Scientist: The target is a bacterial glycosyltransferase family 9 protein.

Target sequence: MADEVDDLLIGHGVEPGFVLLIPGASAGHAGKRWPCFAELAERLRDHNIQPVTVPGPADLAQCLALPGKMLVSEDGYLDYFALAGVAQRAAFVIGNDTGPTHIAAHLGRPGLALFGGHTAPQTTGIQHTGFSWLEAHDLAEITLETVWRKFVNMRGG

Starting minibinder sequence: MPSWILQAIIEMEDENVRKAFRNENVADLSEEQIDRFVEKKRELTEAGYSDDEKDRRLDKLVKEMQ

The two are predicted to dock like this:
């Protein structure tokens, strides 16, 4: 019997093999938002990979700026249990240095975290997960091509 | 689309409103229709309408466009 998260994915037309994107940042930390998520989402679609987001109150606008599927319920935002369930079903996760990204990392998903100059990745515990990361003093210095190459290499292609 | 998303979009800055209405998960509005929405929102704000009245009028406008 499919569980509630499986039914949610089916209802939104999300198929196996999707990539979860986490384009938001905590309030007051807009400098933690990588600027190229929309272009990444388009490239994923061009390669027949569905980009998927799960917005919260702090990043709905960022999620709405991306092509792909956006997972919500009739009553509001998904809770963290549902987010974790979506992350567990993602083929890969790419996100900023924010809570949902770290949830996916500690669930053992393969993924890539993007760090700006305010946080050293090692202070987050991400080195103990299956995630890789990229860091730059200014997130705009991390190009789409750099992220794409890292993603492709990590996927085994 | 759930009505709570429209309410959240109404409260966004104009740049984000435009991006939101271009999203395939939200609405099928033309660029001209998006411009009309943003202009109407500015007009209602300048006229001093309450948040509740702005929300009602903008929700009605979107429904009439579809």

Colleague: Every structure and binding outcome here comes from computation, not experiment.

Scientist: Is binding preserved if the binder carries Asn25His?

Colleague: No, predicted binding is reduced. In a binder loop, Asn25 hydrogen-bonds to the backbone of target Gly68 and rests on Met70. Histidine touches target Leu64, Lys69 and Met70 and bonds to the Leu66 backbone instead. Binder Asn23 loses its own bond to that residue, which may be the cost. The starting design remains the baseline.

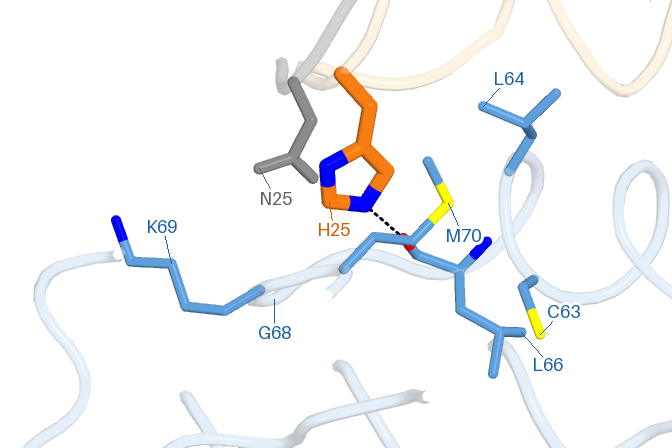
Asn25His near target Leu64, Leu66, Gly68 and Met70, with the old side chain gray, the new one orange and target residues blue. These views use one predicted model apiece and draw its polar contacts as dashes; the text goes by what most predictions agree on, which may be fewer bonds.

Scientist: If we introduce Asn16Asp+Asn25His, should we expect the binder to improve?

Colleague: Yes, improvement is expected, and this becomes the baseline. His25 again bonds to target Leu66, but binder Asn23 now keeps its bond there and adds one to the backbone of target Ala65, though a few other contacts go. The difference from the previous variant is Asn16Asp, in the second helix. Aspartate gives up the contact with target Ala61 and has no steady partner, so its benefit is presumably indirect.

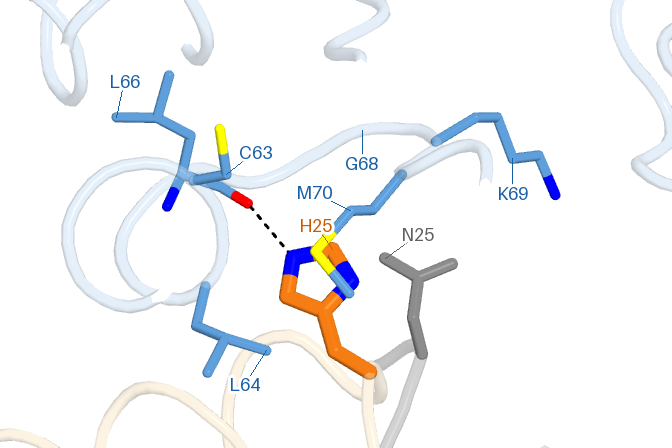
Asn25His in the double variant, beside target Leu64, Leu66 and Met70.

Scientist: Is Trp4Arg a gain or a loss for binding, in your view?

Colleague: A loss, by the prediction. Trp4, in the binder's first helix, lies against target Val72, Asp75, Gly76 and Tyr77 and hydrogen-bonds to the Ser73 backbone. Arginine only grazes target Asp75 and Tyr77. Removing the broad ring probably leaves this target loop poorly covered.

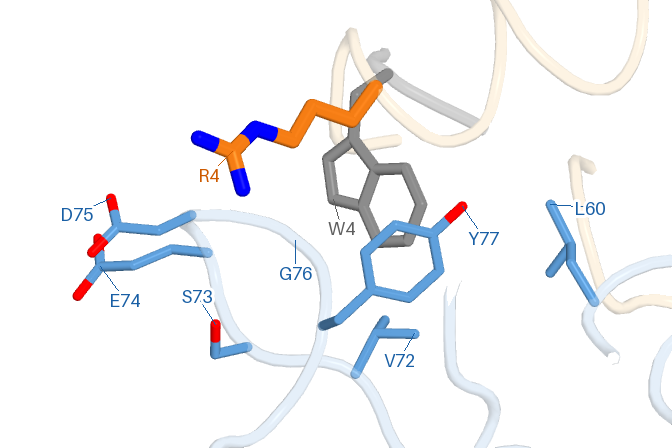
Trp4Arg beside target Val72, Ser73, Asp75 and Tyr77.

Scientist: How would Pro2Phe+Ala8Asp+Ile9Leu change engagement with the target?

Colleague: It weakens the modelled engagement. In the binder's first helix, Phe2 adds target Ser73 to proline's contacts with Val72 and Glu74, Asp8 settles against target Leu60, and Leu9, like isoleucine, only brushes target Leu64. However, binder Ile5 leaves target Val72, and binder Met12 leaves target Leu60 and Ala61. A charge against leucine may be unfavorable, but no single mutation can be blamed.

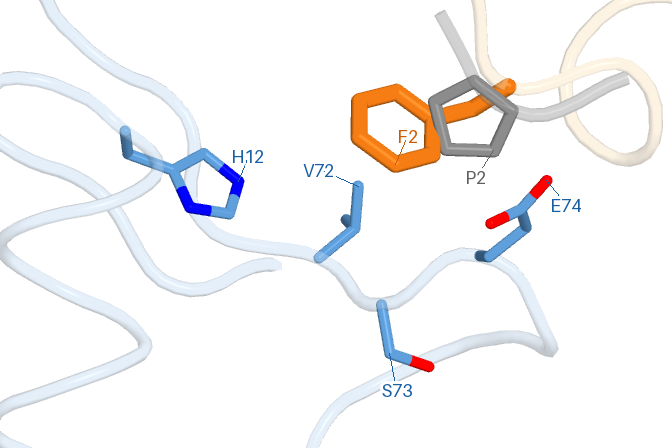
Pro2Phe with target Val72, Ser73 and Glu74.

Scientist: True or false: Pro2Ala+Trp4Arg+Glu24Asn binds less tightly than the baseline.

Colleague: False; it is predicted to bind more tightly, and all three mutations carry forward. Ala2 gives up proline's contacts, while binder Met1 moves onto target Leu60 and Val72 and forms a backbone-to-backbone hydrogen bond with Glu74. Arg4 now bonds to the backbone of target Asp75 and leans on Tyr77. Binder position 24 has no steady contact either way. Arginine hurts alone, so it may suit only this rearranged N-terminus, where methionine covers some of the surface tryptophan vacates.

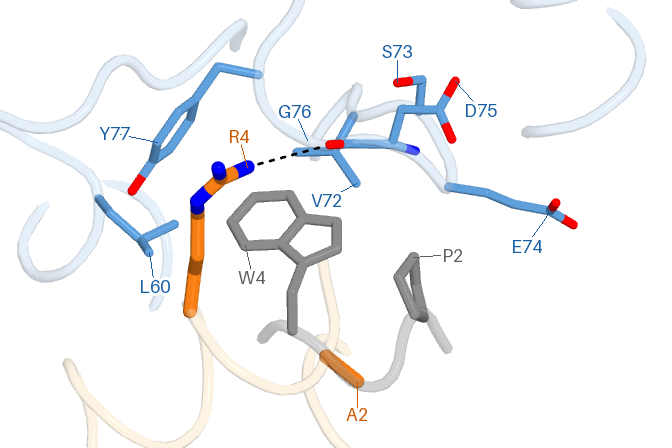
Trp4Arg+Pro2Ala near target Leu60, Val72, Glu74, Asp75 and Tyr77.

Scientist: Does binding hold up with Met12Val+Ala20Leu+Asn23Ser?

Colleague: No, predicted binding falls sharply. In the baseline, binder Met12 touches target Ala61 and Leu64, binder Ala20 sits on that same leucine, and binder Asn23 bonds to the target backbone at Leu64 and Leu66. The variant has no reliable bound structure, so its contacts are unknown and the three effects cannot be separated.

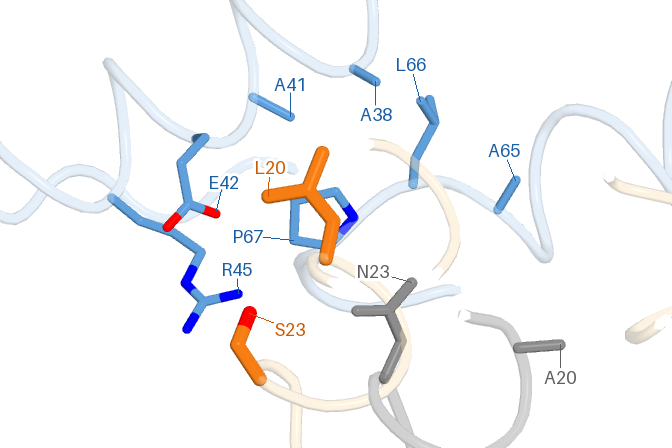
Asn23Ser+Ala20Leu overlaid on the baseline pose, near target Arg45, Ala65, Leu66 and Pro67.

Scientist: Should we expect an improvement from Thr45Glu?

Colleague: No, expect no meaningful change. Neither residue at this position in the binder's third helix has a lasting target contact, so the added charge probably has little to act on. The baseline keeps threonine.

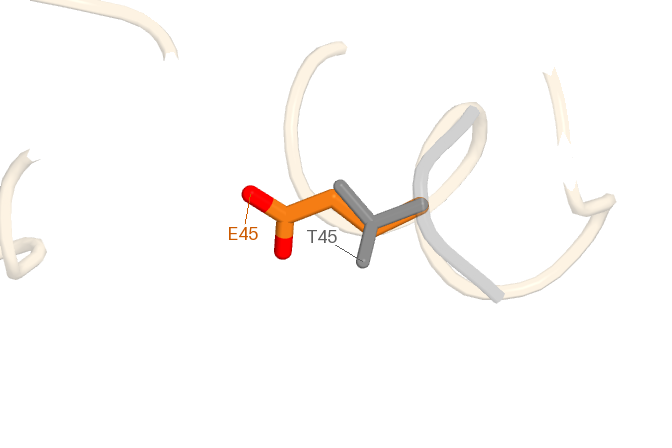
Thr45Glu, with no target residue close enough to draw.

Scientist: Would you call Ile5Val+Met12Leu+Ala20Gln a gain or a loss?

Colleague: A large predicted loss. All three original binder residues touch target Leu64, with Ile5 also reaching target Leu60 and Met12 reaching target Ala61. The variant cannot be placed on the target with confidence. Reshaping so much of the nonpolar surface around one leucine plausibly spoils the fit.

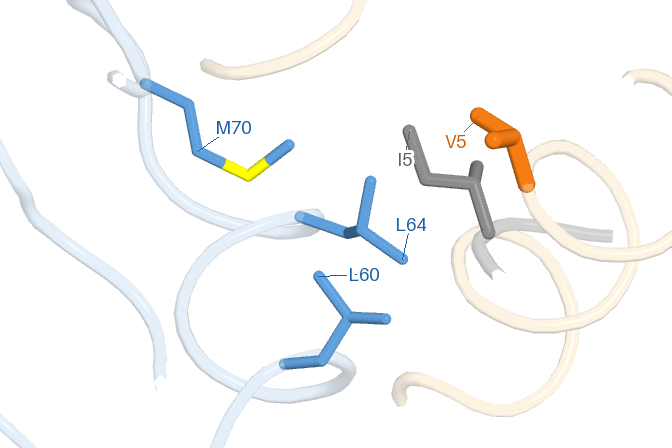
Ile5Val superimposed on the baseline pose, with target Leu60, Leu64 and Met70.

Scientist: What does Ala20Arg do to engagement?

Colleague: It greatly weakens computed engagement. Alanine's methyl group, on the binder's second helix, fits against target Leu64, and with arginine no dependable pose emerges. The likely reason is that the helix approaches too closely to accommodate a long, charged side chain.

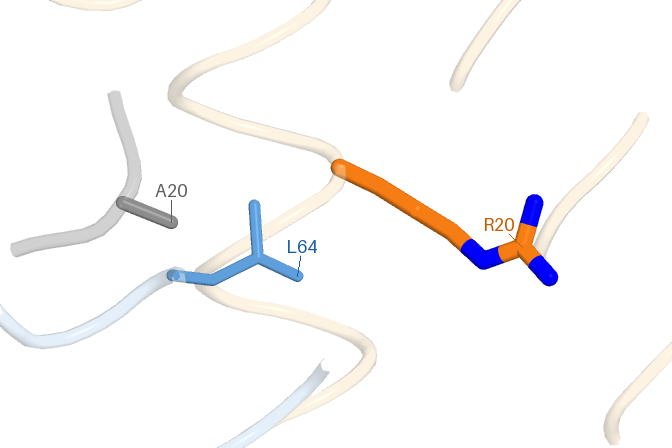
Ala20Arg laid onto the baseline pose beside target Leu64.

Scientist: True or false: Tyr49Leu loosens binding relative to the baseline.

Colleague: False; modelled binding is tighter, and Leu49 joins the baseline. Neither tyrosine nor leucine in this binder loop makes steady contact with the target, so the contacts do not explain the gain.

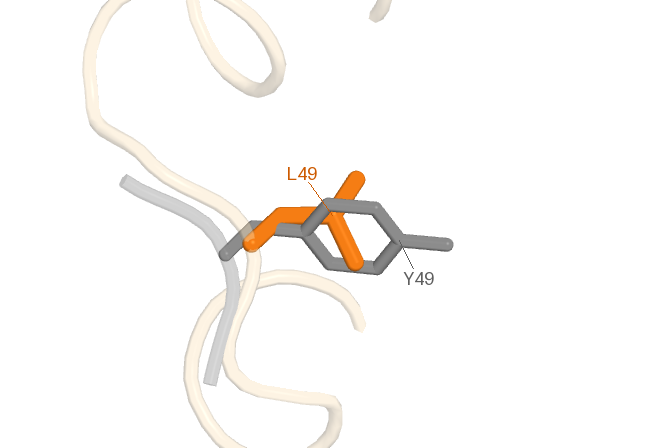
Tyr49Leu, with no target residue near enough to show.

Scientist: Is binding preserved with Ile5Val alone?

Colleague: No, it is predicted to drop steeply. From the binder's first helix, Ile5 spans target Leu60 and Leu64, whereas valine reaches only Leu64. Both side chains are nonpolar and branched, so the extra carbon that bridges the two leucines seems to matter.

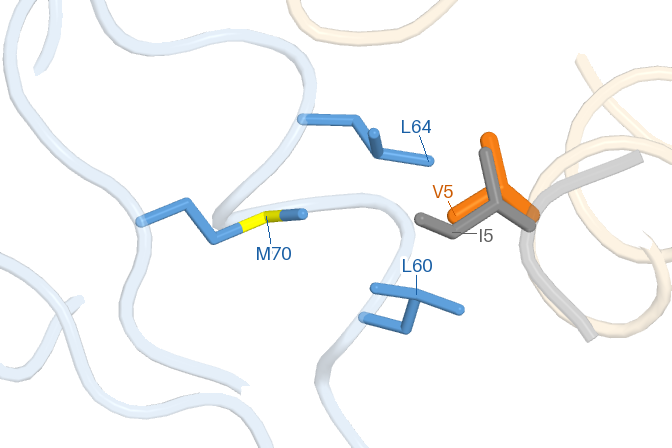
Ile5Val among target Leu60, Leu64 and Met70.

Scientist: If we make Arg4Met+Ile9Met+His25Tyr, should the binder improve?

Colleague: No, expect a decline. Met4 spreads over target Leu60, Val72, Gly76 and Tyr77 but lacks arginine's bond to Asp75, and binder Met1 loses target Leu60, Val72 and its bond to Glu74. Met9 still only skims target Leu64. Tyr25 keeps histidine's contacts and adds target Gly68 and Lys69, including a bond to the Gly68 backbone. The N-terminal losses may outweigh those additions, though tyrosine's own effect is not isolated.

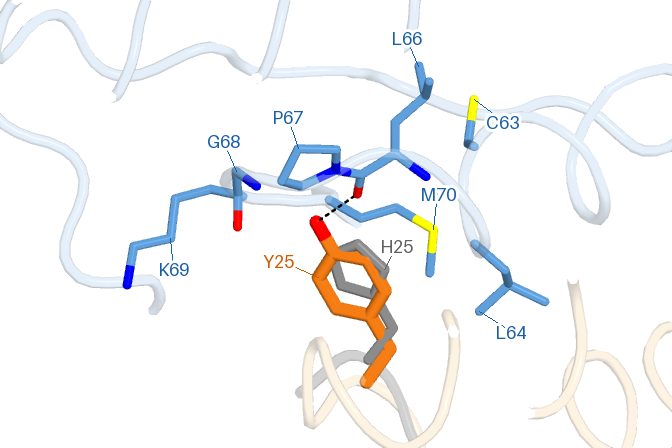
His25Tyr with target Leu64, Leu66, Gly68, Lys69 and Met70.

Scientist: Where do you put Met12Ala, as a gain or a loss?

Colleague: As a heavy loss in predicted binding. Met12 extends from a binder loop to target Ala61 and Leu64, while alanine holds no contact. Binder Ile5 also loses target Leu64, and binder Asp16 and Lys19 lose the contacts they have with target Ala65 in this baseline. That suggests methionine helps seat both neighboring helices.

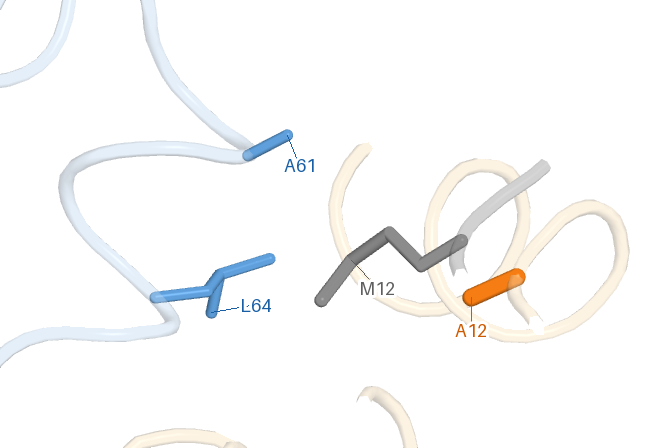
Met12Ala beside target Ala61 and Leu64.

Scientist: How would Arg4Met by itself change engagement?

Colleague: It weakens engagement in the model. Met4 again trades the bond to target Asp75 for wider packing, and binder Met1 again loses target Leu60, Val72 and the Glu74 bond. The two methionines appear to compete for one patch, so a residue can gain contacts while the interface as a whole suffers.

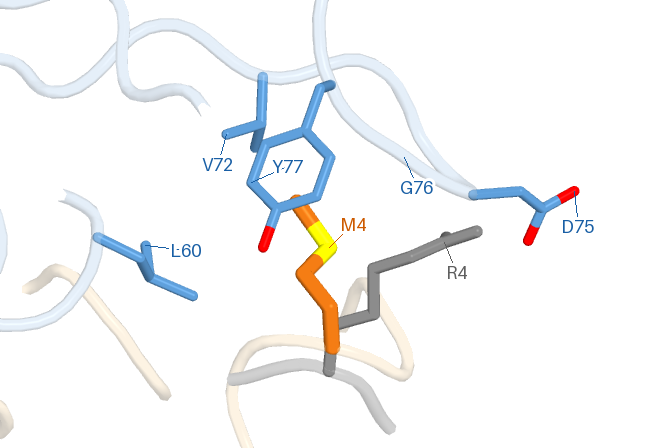
Arg4Met near target Leu60, Val72, Asp75 and Tyr77.

Scientist: True or false: the Asn23Met variant binds less tightly than the baseline.

Colleague: True, it is predicted to bind far less tightly. Asn23, in the binder's second helix, hydrogen-bonds to the backbone of target Leu64, Ala65 and Leu66 and nestles against Leu66 and Pro67. The variant finds no convincing pose, probably because methionine's side chain cannot replace the amide's hydrogen bonds.

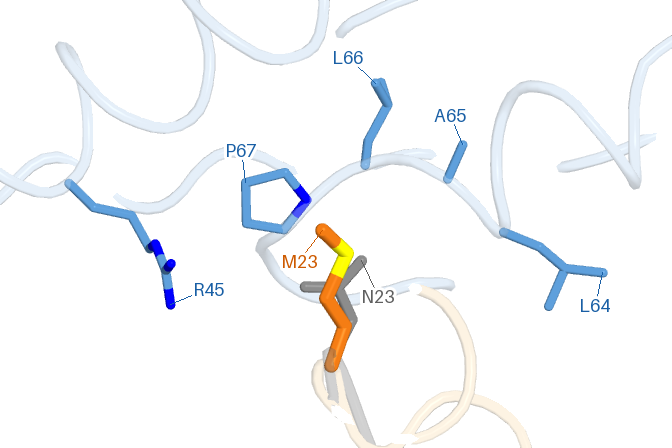
Asn23Met overlaid on the baseline pose, with target Leu64, Ala65, Leu66 and Pro67.

Scientist: Is binding maintained with Met1Ile?

Colleague: No, computed binding is reduced. Binder Met1 contacts target Leu60, Val72, Glu74, Gly76 and Tyr77 and pairs its backbone with that of Glu74. Isoleucine keeps none of this, although binder Arg4 picks up target Gly76. A flexible, unbranched chain may enter this site more easily than a branched one.

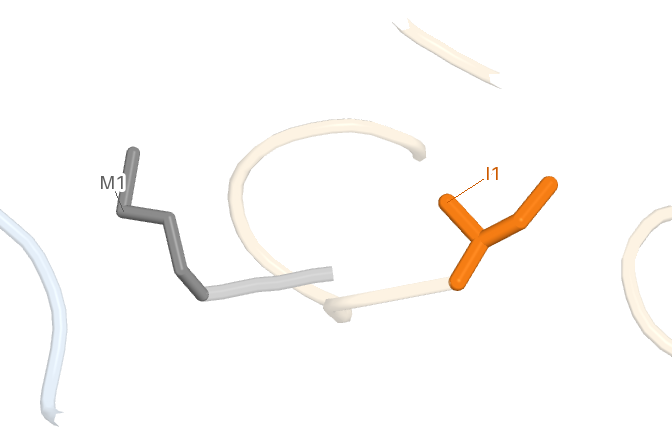
Met1Ile, with the old binder laid onto the new pose and no target residue close enough to draw.

Scientist: Can we expect Asp16Asn+Ala20Ser to improve the binder?

Colleague: No, expect a large decline. In the baseline, Asp16 rests on target Ala65 and Ala20 on target Leu64; the variant has no trustworthy placement. It reverses an earlier helpful mutation and puts a hydroxyl at a nonpolar contact, and either or both could be responsible.

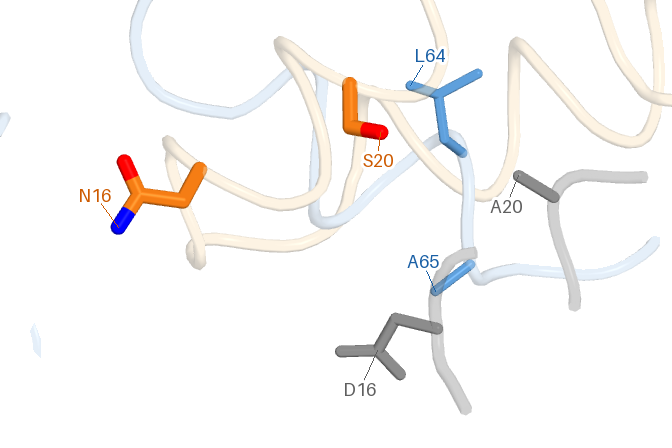
Ala20Ser+Asp16Asn superimposed on the baseline pose, beside target Leu64 and Ala65.

Scientist: Is Met1Gln+Lys19Glu+Ala20Thr a gain or a loss?

Colleague: The predictions point to a major loss. No reliable pose shows what becomes of the contacts of binder Met1 around target Val72, binder Lys19 with target Ala65, or binder Ala20 with target Leu64. Every variant that replaces Ala20 fares very poorly, but only Ala20Arg isolates that position, so the polar Gln1 and the charge reversal at 19 may also contribute.

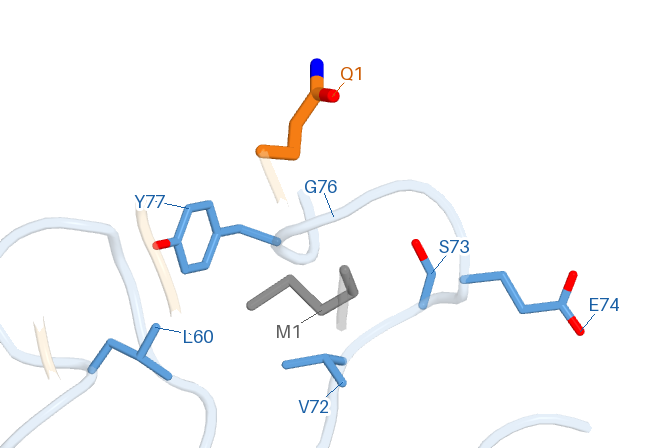
Met1Gln laid onto the baseline pose, near target Leu60, Val72, Glu74 and Tyr77.

Scientist: Which design is best overall?

Colleague: The one carrying Pro2Ala+Trp4Arg+Asn16Asp+Glu24Asn+Asn25His+Tyr49Leu. It is predicted to bind far better than the start, and its interface is modelled with confidence.

Final sequence: MASRILQAIIEMEDEDVRKAFRNNHVADLSEEQIDRFVEKKRELTEAGLSDDEKDRRLDKLVKEMQ

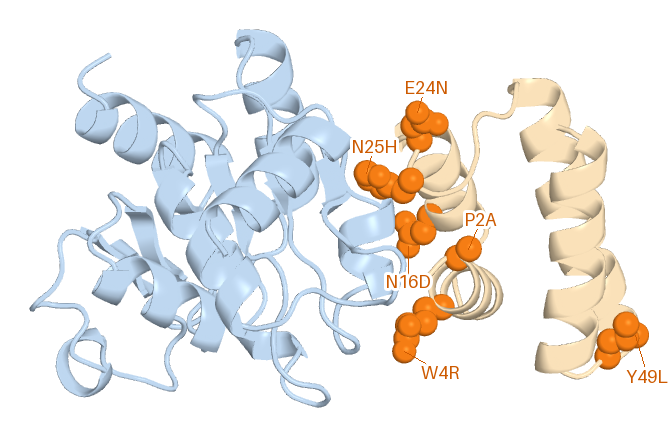
The final complex, with the target pale blue, the binder pale orange and side chains that differ from the start as orange spheres.

Scientist: What does this target want from a binder?

Colleague: The predictions favor close nonpolar packing around target Leu60 and Leu64, flanked by hydrogen bonds to the target's backbone. On the binder, that means isoleucine at 5 to bridge the leucines, a long methionine at 12 and a small alanine at 20. Binder Asn23 supplies an amide for the backbone of target Leu64 through Leu66, and binder His25 joins in, though it is favored only alongside Asp16.

For the target loop from Val72 to Tyr77, they favor a flexible Met1 on the binder, with Arg4 bonding beside it, an arrangement that appears in the company of Ala2 and Asn24. Binder Leu49 is also favored, for no reason the contacts reveal.

They argue against shortening binder residues 5 or 12, enlarging 20, removing the amide at 23, branching at 1, or adding a methionine at 4 that competes with Met1.